A glutamate near the amino terminus of the crossover junction endodeoxyribonuclease RusA stood out in the site addressed by this nanobody: the backbone of the binder's CDR2 loop gathered around it in a cluster of hydrogen bonds. Nearby, CDR3 lay against a helix of the target. All structures and effects on binding described here came from computational prediction, and none was measured in a laboratory.

Target sequence: MKQRFEIPYKPDSMNTHWRIAKNGGQYLSKAGREFRDNVQNYIKLYKYKTYEKSVKVKLDLYFADKRTRDLDNYFKGILDSFKGFLYVDDKQIDKIEATKHIGAGKNYFIIEVEELQ

Starting nanobody: QWQLVESGGGLVQAGGSLRLSCTASGFTFDILAMGWYRQTAGNEREWVAFIGIFGIPNYADSVEGRFTISRDNAKNTVYLQMNSLKPEDTAVYYCAAWAFNPRTRRTYEYWGQGTPVTVSS

Modelled complex:
């Protein structure tokens, strides 16, 4: 069974999602917390199911402008945001497919989750 | 002042089709997520379909493959095309809209007055 959701927020890059403390520890930035909180509140509009077994995640990232972007910079922030919503733990994610779509005129993303069993 | 107005309901024979419309006024329509719910007497409202701001649809299992939700932002209208109708689809169909404010994290929920659909056997 697949679940597919549109999320109307600009994907957050690793470069802005976390900060490094003086002790070397990593913590969510203000931008990172805002992205996560917005995504988590928005997914509540859907009748989603929480998968407990191995999953595949498919991401389609839409960027308004045509600037060059490193696709993998967006995985951690997005996937972390759905922990406890679409899956219990990020460790369940055994497969990822992802595509970037530059010059789309709007910033948003589509996440599809499917149990692999 | 905002308004959601459903139309297109009525009486149809089993196996027939109907197209419901919901026209929104007093909103910025292209920031609304939209949906359809239905209710039979003595029961809670049942989710039927949802369409996001960018047009990604979602359907309840009971209607998938038979119903299609779509939106026309130029007309501020969401549609529900209902094909292969069954007597079990008899209900009052409600249009719903949601606006989410990311700063306050408030969700604003709006409902139409409903349009009755009767599917005769």
């Amino acid at each position: 069974m697949k679940q597919r959701f549109e999320i109307p927020y600009k994907p957050d890059s690793m470069n802005t999602h976390w900060r490094i403390a003086k002790n070397g520890g990593q913590y969510l930035s203000k931008a990172g917390r805002e992205f996560r909180d917005n995504v988590q509140n928005y997914i509540k509009l859907y009748k989603y199911k929480t998968y407990e077994k191995s999953v595949k995640v498919k991401l389609d990232l839409y960027f308004a402008d045509k600037r060059t972007r490193d696709l993998d910079n967006y995985f951690k922030g997005i996937l972390d945001s759905f922990k406890g919503f679409l899956y219990v733990d990020d460790k369940q994610i055994d497969k990822i497919e992802a595509t970037k779509h530059i010059g789309a005129g709007k910033n948003y993303f589509i996440i599809e989750v499917e149990e692999l069993q | 002042q905002w308004q959601l107005v459903e139309s297109g309901g009525g009486l149809v024979q089993a196996g027939g089709s109907l197209r419901l419309s919901c026209t929104a006024s007093g909103f910025t329509f292209d920031i609304l997520a939209m949906g359809w719910y239905r209710q039979t007497a003595g029961n809670e409202r049942e989710w039927v379909a949802f369409i996001g701001i960018f047009g990604i649809p979602n359907y309840a299992d009971s209607v998938e493959g038979r119903f299609t939700i779509s939106r026309d932002n130029a007309k501020n209208t969401v549609y529900l095309q209902m094909n292969s109708l069954k007597p079990e689809d008899t209900a009052v169909y409600y249009c719903a809209a949601w606006a989410f404010n990311p700063r306050t994290r408030r969700t604003y929920e709006y409902w139409g007055q409903g349009t009755p659909v009767t599917v005769s056997s």

Residues are numbered sequentially along each chain, without an antibody numbering scheme, which makes that glutamate the target's E6. Each variant carried one replacement in the binder and was compared with the template, the best design up to that point.

R105T replaced a CDR3 arginine that formed a salt bridge with D37 on the target helix. Relative to the template, it made the nanobody a poorer predicted binder. The variant could not be placed on the target with confidence, so its contacts were unknown. Threonine has neither the reach nor the charge of arginine, and either loss may have mattered.

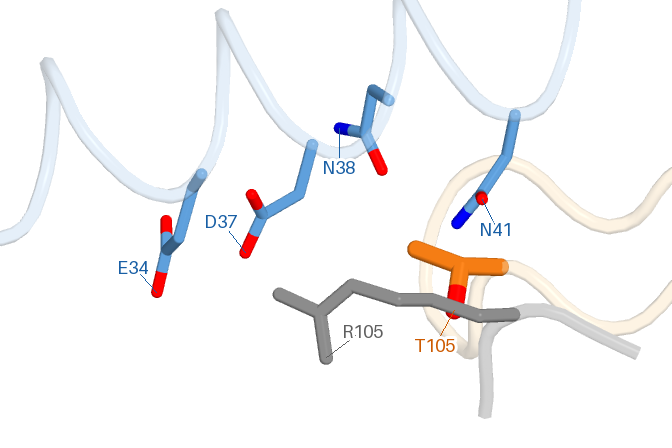
R105T near target E34, D37, N38 and N41, with the old side chain in gray, the new one in orange and the target's residues in blue. Throughout, dashed lines are the polar contacts of just the one model drawn; the text counts only contacts that most of the models share.

F54L altered a CDR2 phenylalanine whose backbone bonded to target E6 and which rested against target E6, P8, K106 and Y108. With leucine installed, the nanobody was predicted to be a far inferior binder. No reliable model of the complex emerged. Leucine is hydrophobic too, so the result suggested that this patch favored the broad, flat shape of a ring.

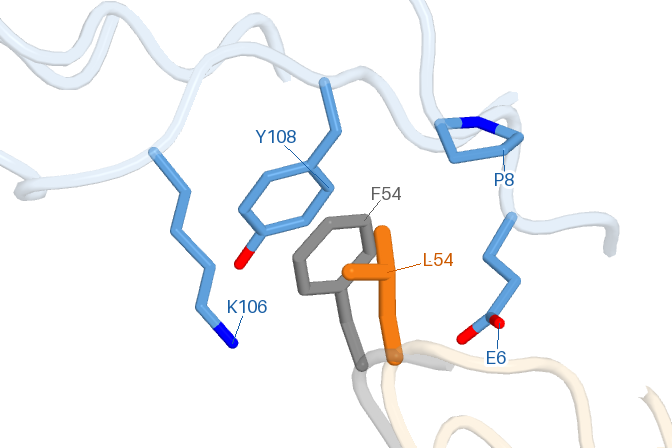
F54L with target E6, P8, K106 and Y108.

N58W put tryptophan in place of a CDR2 asparagine that lay against target Y46. The computed outcome was a large loss of binding. The binding geometry became uncertain, perhaps because an indole demanded more room than the small amide had occupied.

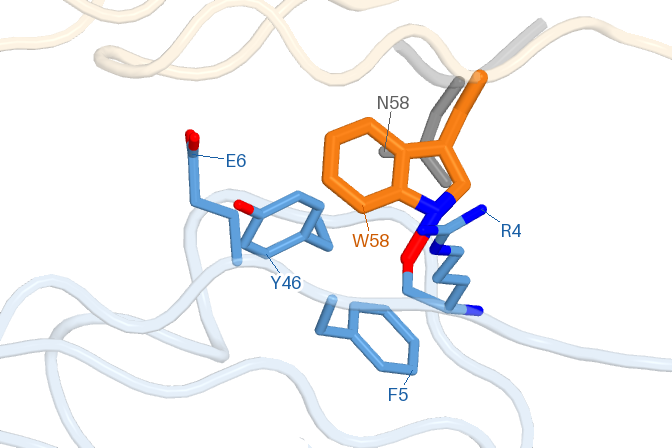
N58W beside target R4, F5, E6 and Y46.

G55A added a methyl group to a CDR2 glycine whose backbone was hydrogen-bonded to target E6. Predicted affinity decreased sharply relative to the template, and no trustworthy arrangement of the partners was found. Glycine readily adopts backbone angles that strain other residues, and the loop may have needed them to turn around the glutamate.

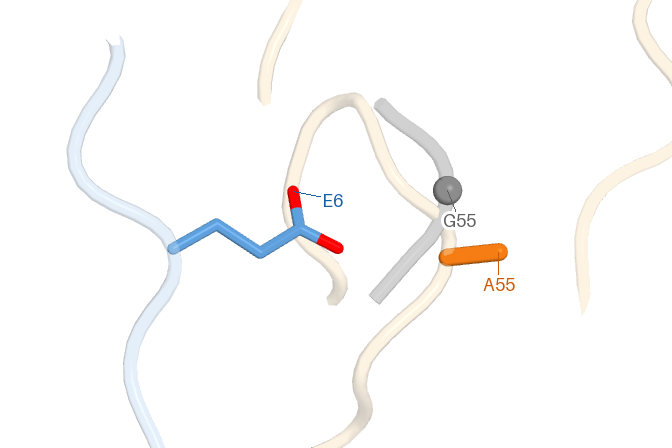
G55A and target E6.

F54N exchanged the ring lying on target E6, P8, K106 and Y108 for a small polar amide. When this replacement was made, modelled binding went down. The asparagine formed hydrogen bonds to E6 and K106 and stayed against E6, but gave up P8 and Y108. The polar bonds apparently did not repay the lost packing.

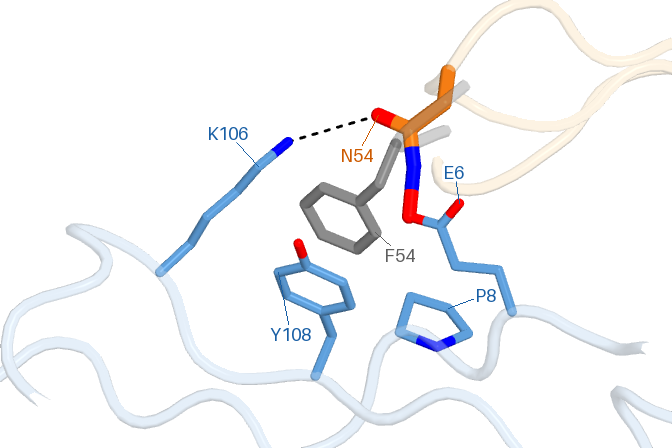
F54N among target E6, P8, K106 and Y108.

G52A enlarged another CDR2 glycine, one that only grazed target E6. It made the nanobody a much poorer binder than the template in the prediction. There was no dependable complex from which to read new contacts. Since the glycine touched so little, its role was probably to permit the loop's shape or its close approach to the target.

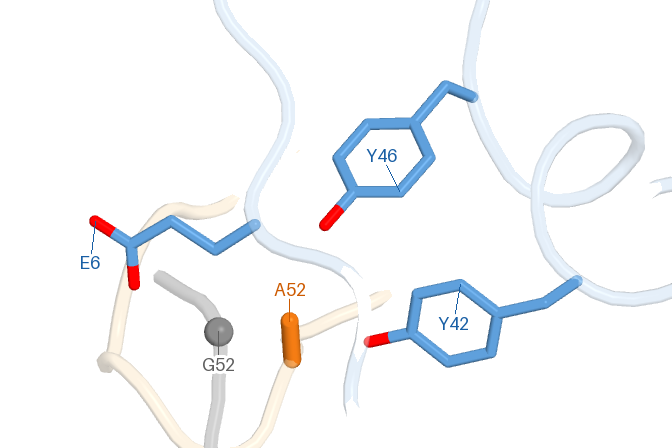
G52A with target E6, Y42 and Y46.

F50V shrank a CDR2 side chain that packed against target L45 and Y46. With valine installed, the nanobody was expected to be an equivalent binder, and the starting design remained the template. Valine let go of L45 but kept Y46, which suggested that a smaller hydrophobic group could do the necessary work here.

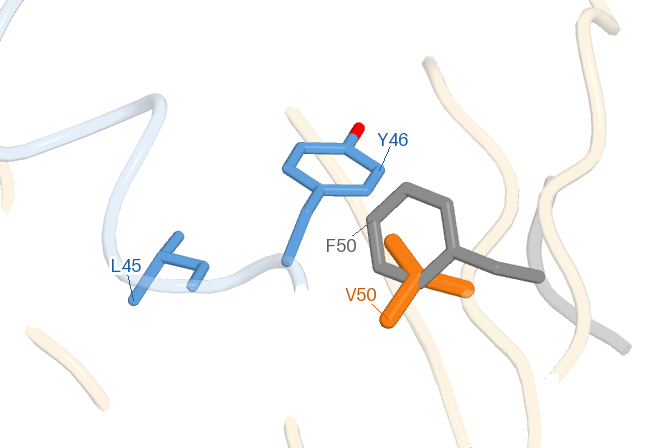
F50V next to target L45 and Y46.

A33L lengthened a CDR1 alanine that scarcely reached target Y42. The outcome was a large predicted gain in binding, and this variant became the template. The leucine settled against target L45 and Y46, where the helix gives way to a loop. Elsewhere, binder F50 gained contact with target K47, binder I56 met target R4, and binder D61 formed a salt bridge with target K49, while binder F100 left target Y9. The leucine probably filled an underused hydrophobic space, and the wider adjustments may have added to the benefit.

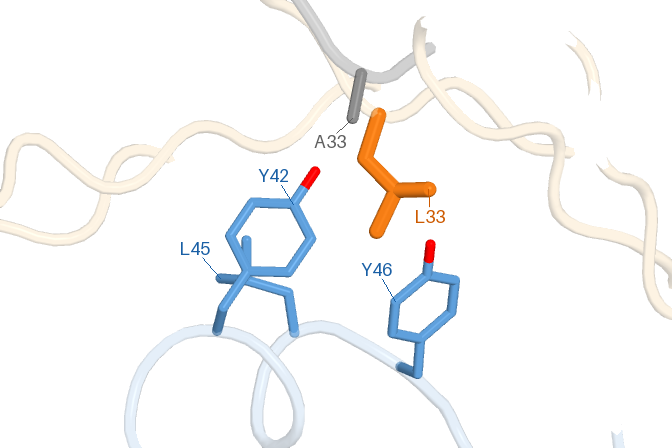
A33L with target Y42, L45 and Y46.

R105S removed the CDR3 arginine, which in this template merely brushed target D37 and N41. Computed affinity decreased. Serine made no persistent contact, although binder Y37, N58 and F100 picked up target K47, F5 and Y42, respectively. The contacts did not readily explain the decline. As both threonine and serine fared worse than arginine, a longer-range attraction to the acidic part of the helix may have been involved.

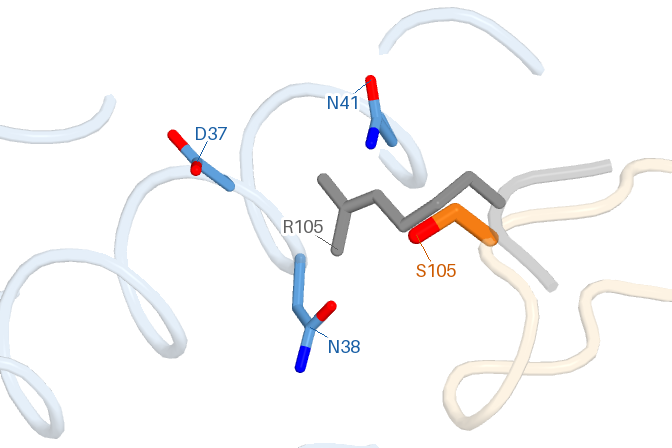
R105S near target D37, N38 and N41.

F100E placed a carboxylate where a CDR3 phenylalanine had leaned on target N41. With this change, predicted binding went down. The glutamate hydrogen-bonded to target Y9 and N41. In addition, binder Y37 met target K47, binder P102 met target Y9, and the backbone of binder R105 bonded to target N41. These additions probably failed to cover the loss of the ring and the cost of stripping water from a charged group.

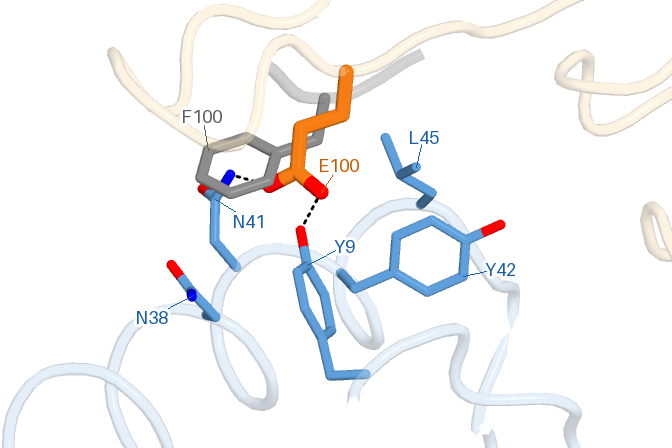
F100E with target Y9, N38, N41, Y42 and L45.

P102S replaced a CDR3 proline in glancing contact with target Y9 and N38. Relative to the template, it left the nanobody an equivalent predicted binder, and it was not carried forward. Serine touched the same residues just as lightly, consistent with a peripheral position that depended little on proline's rigidity.

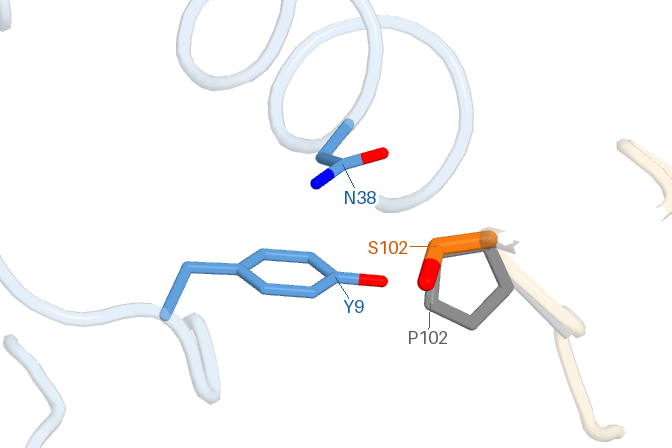
P102S beside target Y9 and N38.

I56A trimmed a CDR2 isoleucine that touched target R4, E6 and I110 and bonded to E6 through its backbone. With alanine installed, the nanobody was modelled as a superior binder and became the template, now carrying A33L+I56A. Alanine kept the backbone bond and the packing on E6 and I110, losing only R4. A lost contact does not itself explain a gain, but removing a side chain branched close to the backbone may have eased the loop's fit.

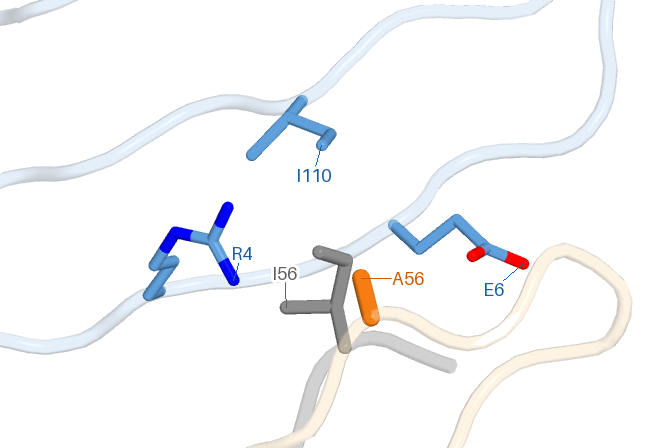
I56A with target R4, E6 and I110.

W98R substituted arginine for a CDR3 tryptophan resting on target L45. The predicted outcome was a gain in binding, and the replacement joined the template. Arginine still packed against L45 and also hydrogen-bonded to its backbone. Binder F100 gained target N38 and L45, while binder F50 lost target K47. Carbonyls at the end of a helix often lack partners, so arginine plausibly suited this spot by offering a hydrogen-bond donor on a nonpolar stem.

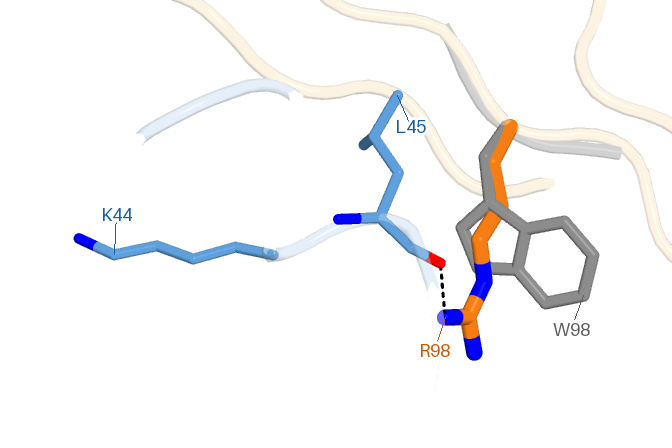
W98R next to target K44 and L45.

N58F changed the CDR2 asparagine, which by now bonded to the backbone of target R4 as well as touching target Y46. Modelled affinity fell steeply relative to the template. The ring spread over target R4, F5, E6 and Y46, but the hydrogen bond was gone. Taken with N58W, this suggested that the position favored a compact polar group and accommodated aromatic bulk poorly, however much surface it touched.

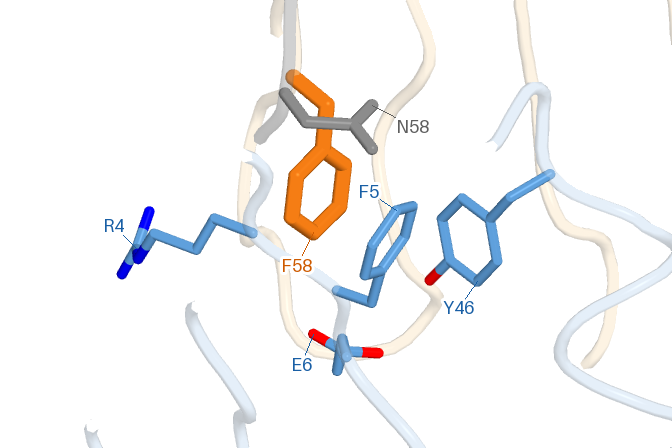
N58F among target R4, F5, E6 and Y46.

F50G removed the CDR2 side chain that lay on target Y46. On making this replacement, expected binding went down. Glycine held no lasting contact with the target, and binder F100 lost target N38. Valine had been tolerated in an earlier template, so the position seemed to need some hydrophobic bulk against Y46, though not necessarily a ring.

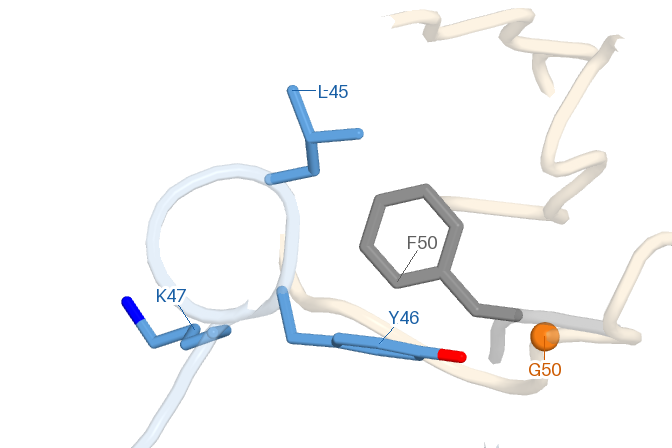
F50G with target L45, Y46 and K47.

F54T introduced a small hydroxyl-bearing residue in place of the ring spanning target E6, P8, K106 and Y108. It made the nanobody a poorer computed binder than the template. Threonine kept the backbone bond to E6, added another hydrogen bond to it and packed against E6 and Y108, but missed P8 and K106. Binder G55 also lost its bond to E6, and binder A56 its packing there. The ring may therefore have helped to seat the neighboring loop as well as to cover the patch.

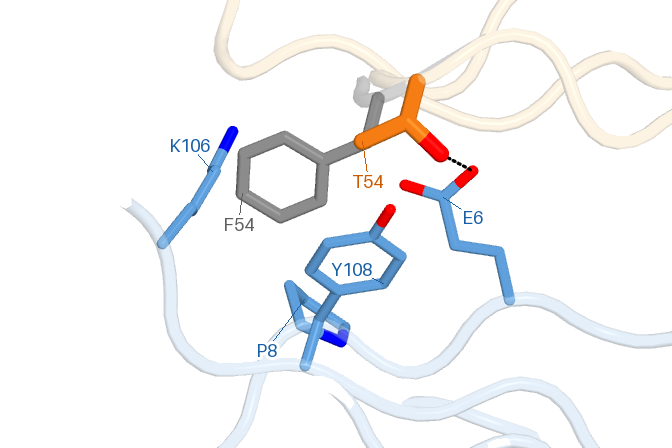
F54T beside target E6, P8, K106 and Y108.

F54G took the same ring away from target E6, P8, K106 and Y108 and left no side chain. With glycine installed, the nanobody was predicted to be an inferior binder. Only the backbone bond to E6 survived at this position, and binder T107 lost contact with target L45. That bond evidently could not substitute for side-chain packing.

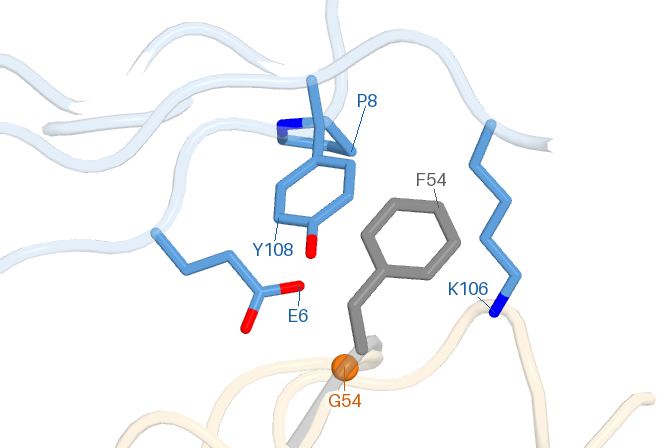
F54G with target E6, P8, K106 and Y108.

A56L enlarged the CDR2 alanine that packed against target E6 and I110. The modelled outcome was no real change in binding, and alanine stayed in the template. Leucine kept those contacts and the backbone bond to E6 and also reached target R4 and F5, while binder D61 lost target M1 and binder T107 lost target L45. Size alone thus seemed an unlikely explanation for alanine's advantage over isoleucine, whose branch lies nearer the backbone than leucine's.

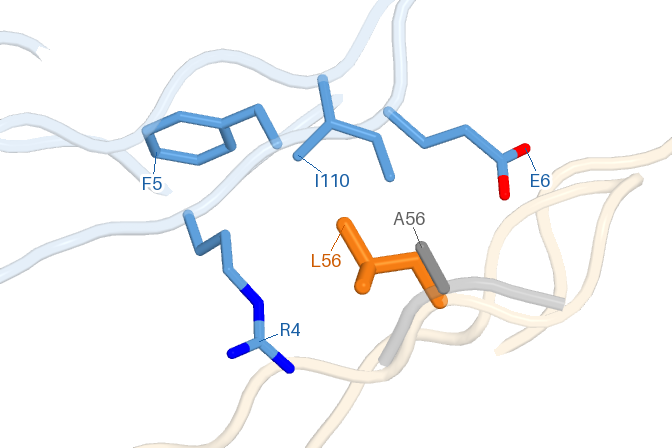
A56L near target R4, F5, E6 and I110.

F54V set a short hydrophobic side chain where the phenylalanine met target E6, P8, K106 and Y108. Predicted affinity decreased relative to the template. Valine preserved the backbone bond and touched E6, K106 and Y108, but fell short of P8. Every replacement here that yielded a readable complex had lost that proline, pointing to the ring's reach across the whole patch as its likely advantage.

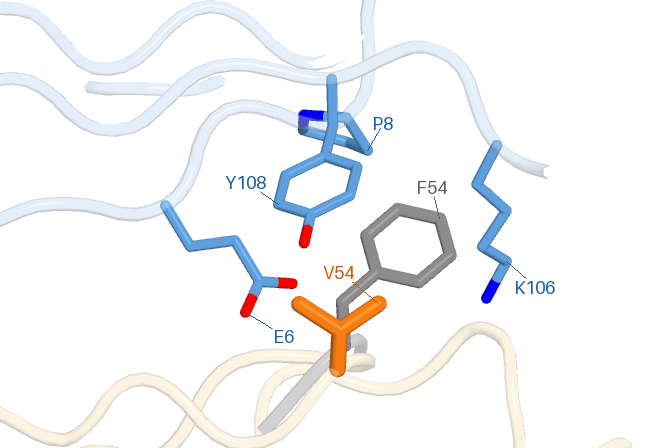
F54V among target E6, P8, K106 and Y108.

The best design overall was A33L+I56A+W98R, which had a confidently modelled interface and was predicted to bind far better than the starting nanobody.

Final sequence: QWQLVESGGGLVQAGGSLRLSCTASGFTFDILLMGWYRQTAGNEREWVAFIGIFGAPNYADSVEGRFTISRDNAKNTVYLQMNSLKPEDTAVYYCAARAFNPRTRRTYEYWGQGTPVTVSS

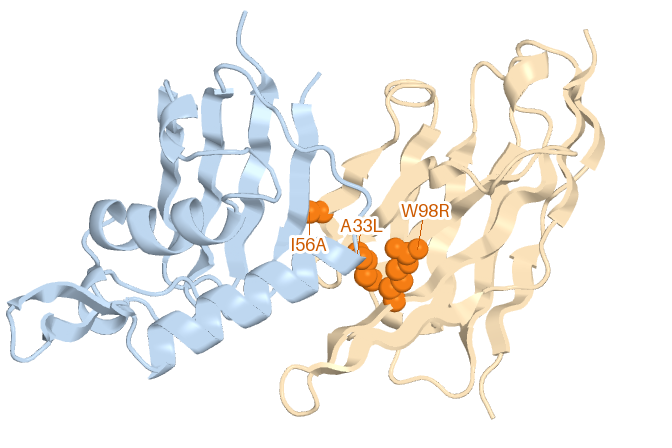
The whole final complex, with the target in pale blue, the binder in pale orange and the side chains of A33L+I56A+W98R as orange spheres.

The predictions favored a binder that held two neighboring parts of RusA. At target E6, they favored backbone hydrogen bonds from binder residues 53 to 56, with glycines at 52 and 55 and a phenylalanine at 54 extending over target P8, K106 and Y108. Binder position 56 did better with alanine than with isoleucine and accepted leucine about as well as alanine, while position 58 preferred asparagine, bonded to the backbone of target R4, to an aromatic ring.

At target L45 and Y46, the predictions favored a leucine at binder position 33, a hydrophobic side chain at 50, and an arginine at 98 able both to pack and to bond to the target backbone. Along the helix, they favored keeping binder F100 and R105, whereas binder position 102 tolerated serine. They disfavored adding side chains to the glycines at 52 and 55, replacing the ring at 54, placing a ring at 58, emptying position 50, putting a carboxylate at 100 and shortening 105 to a small neutral residue. Added contacts alone were a poor guide to predicted binding, since several variants made new ones and still fell behind their template.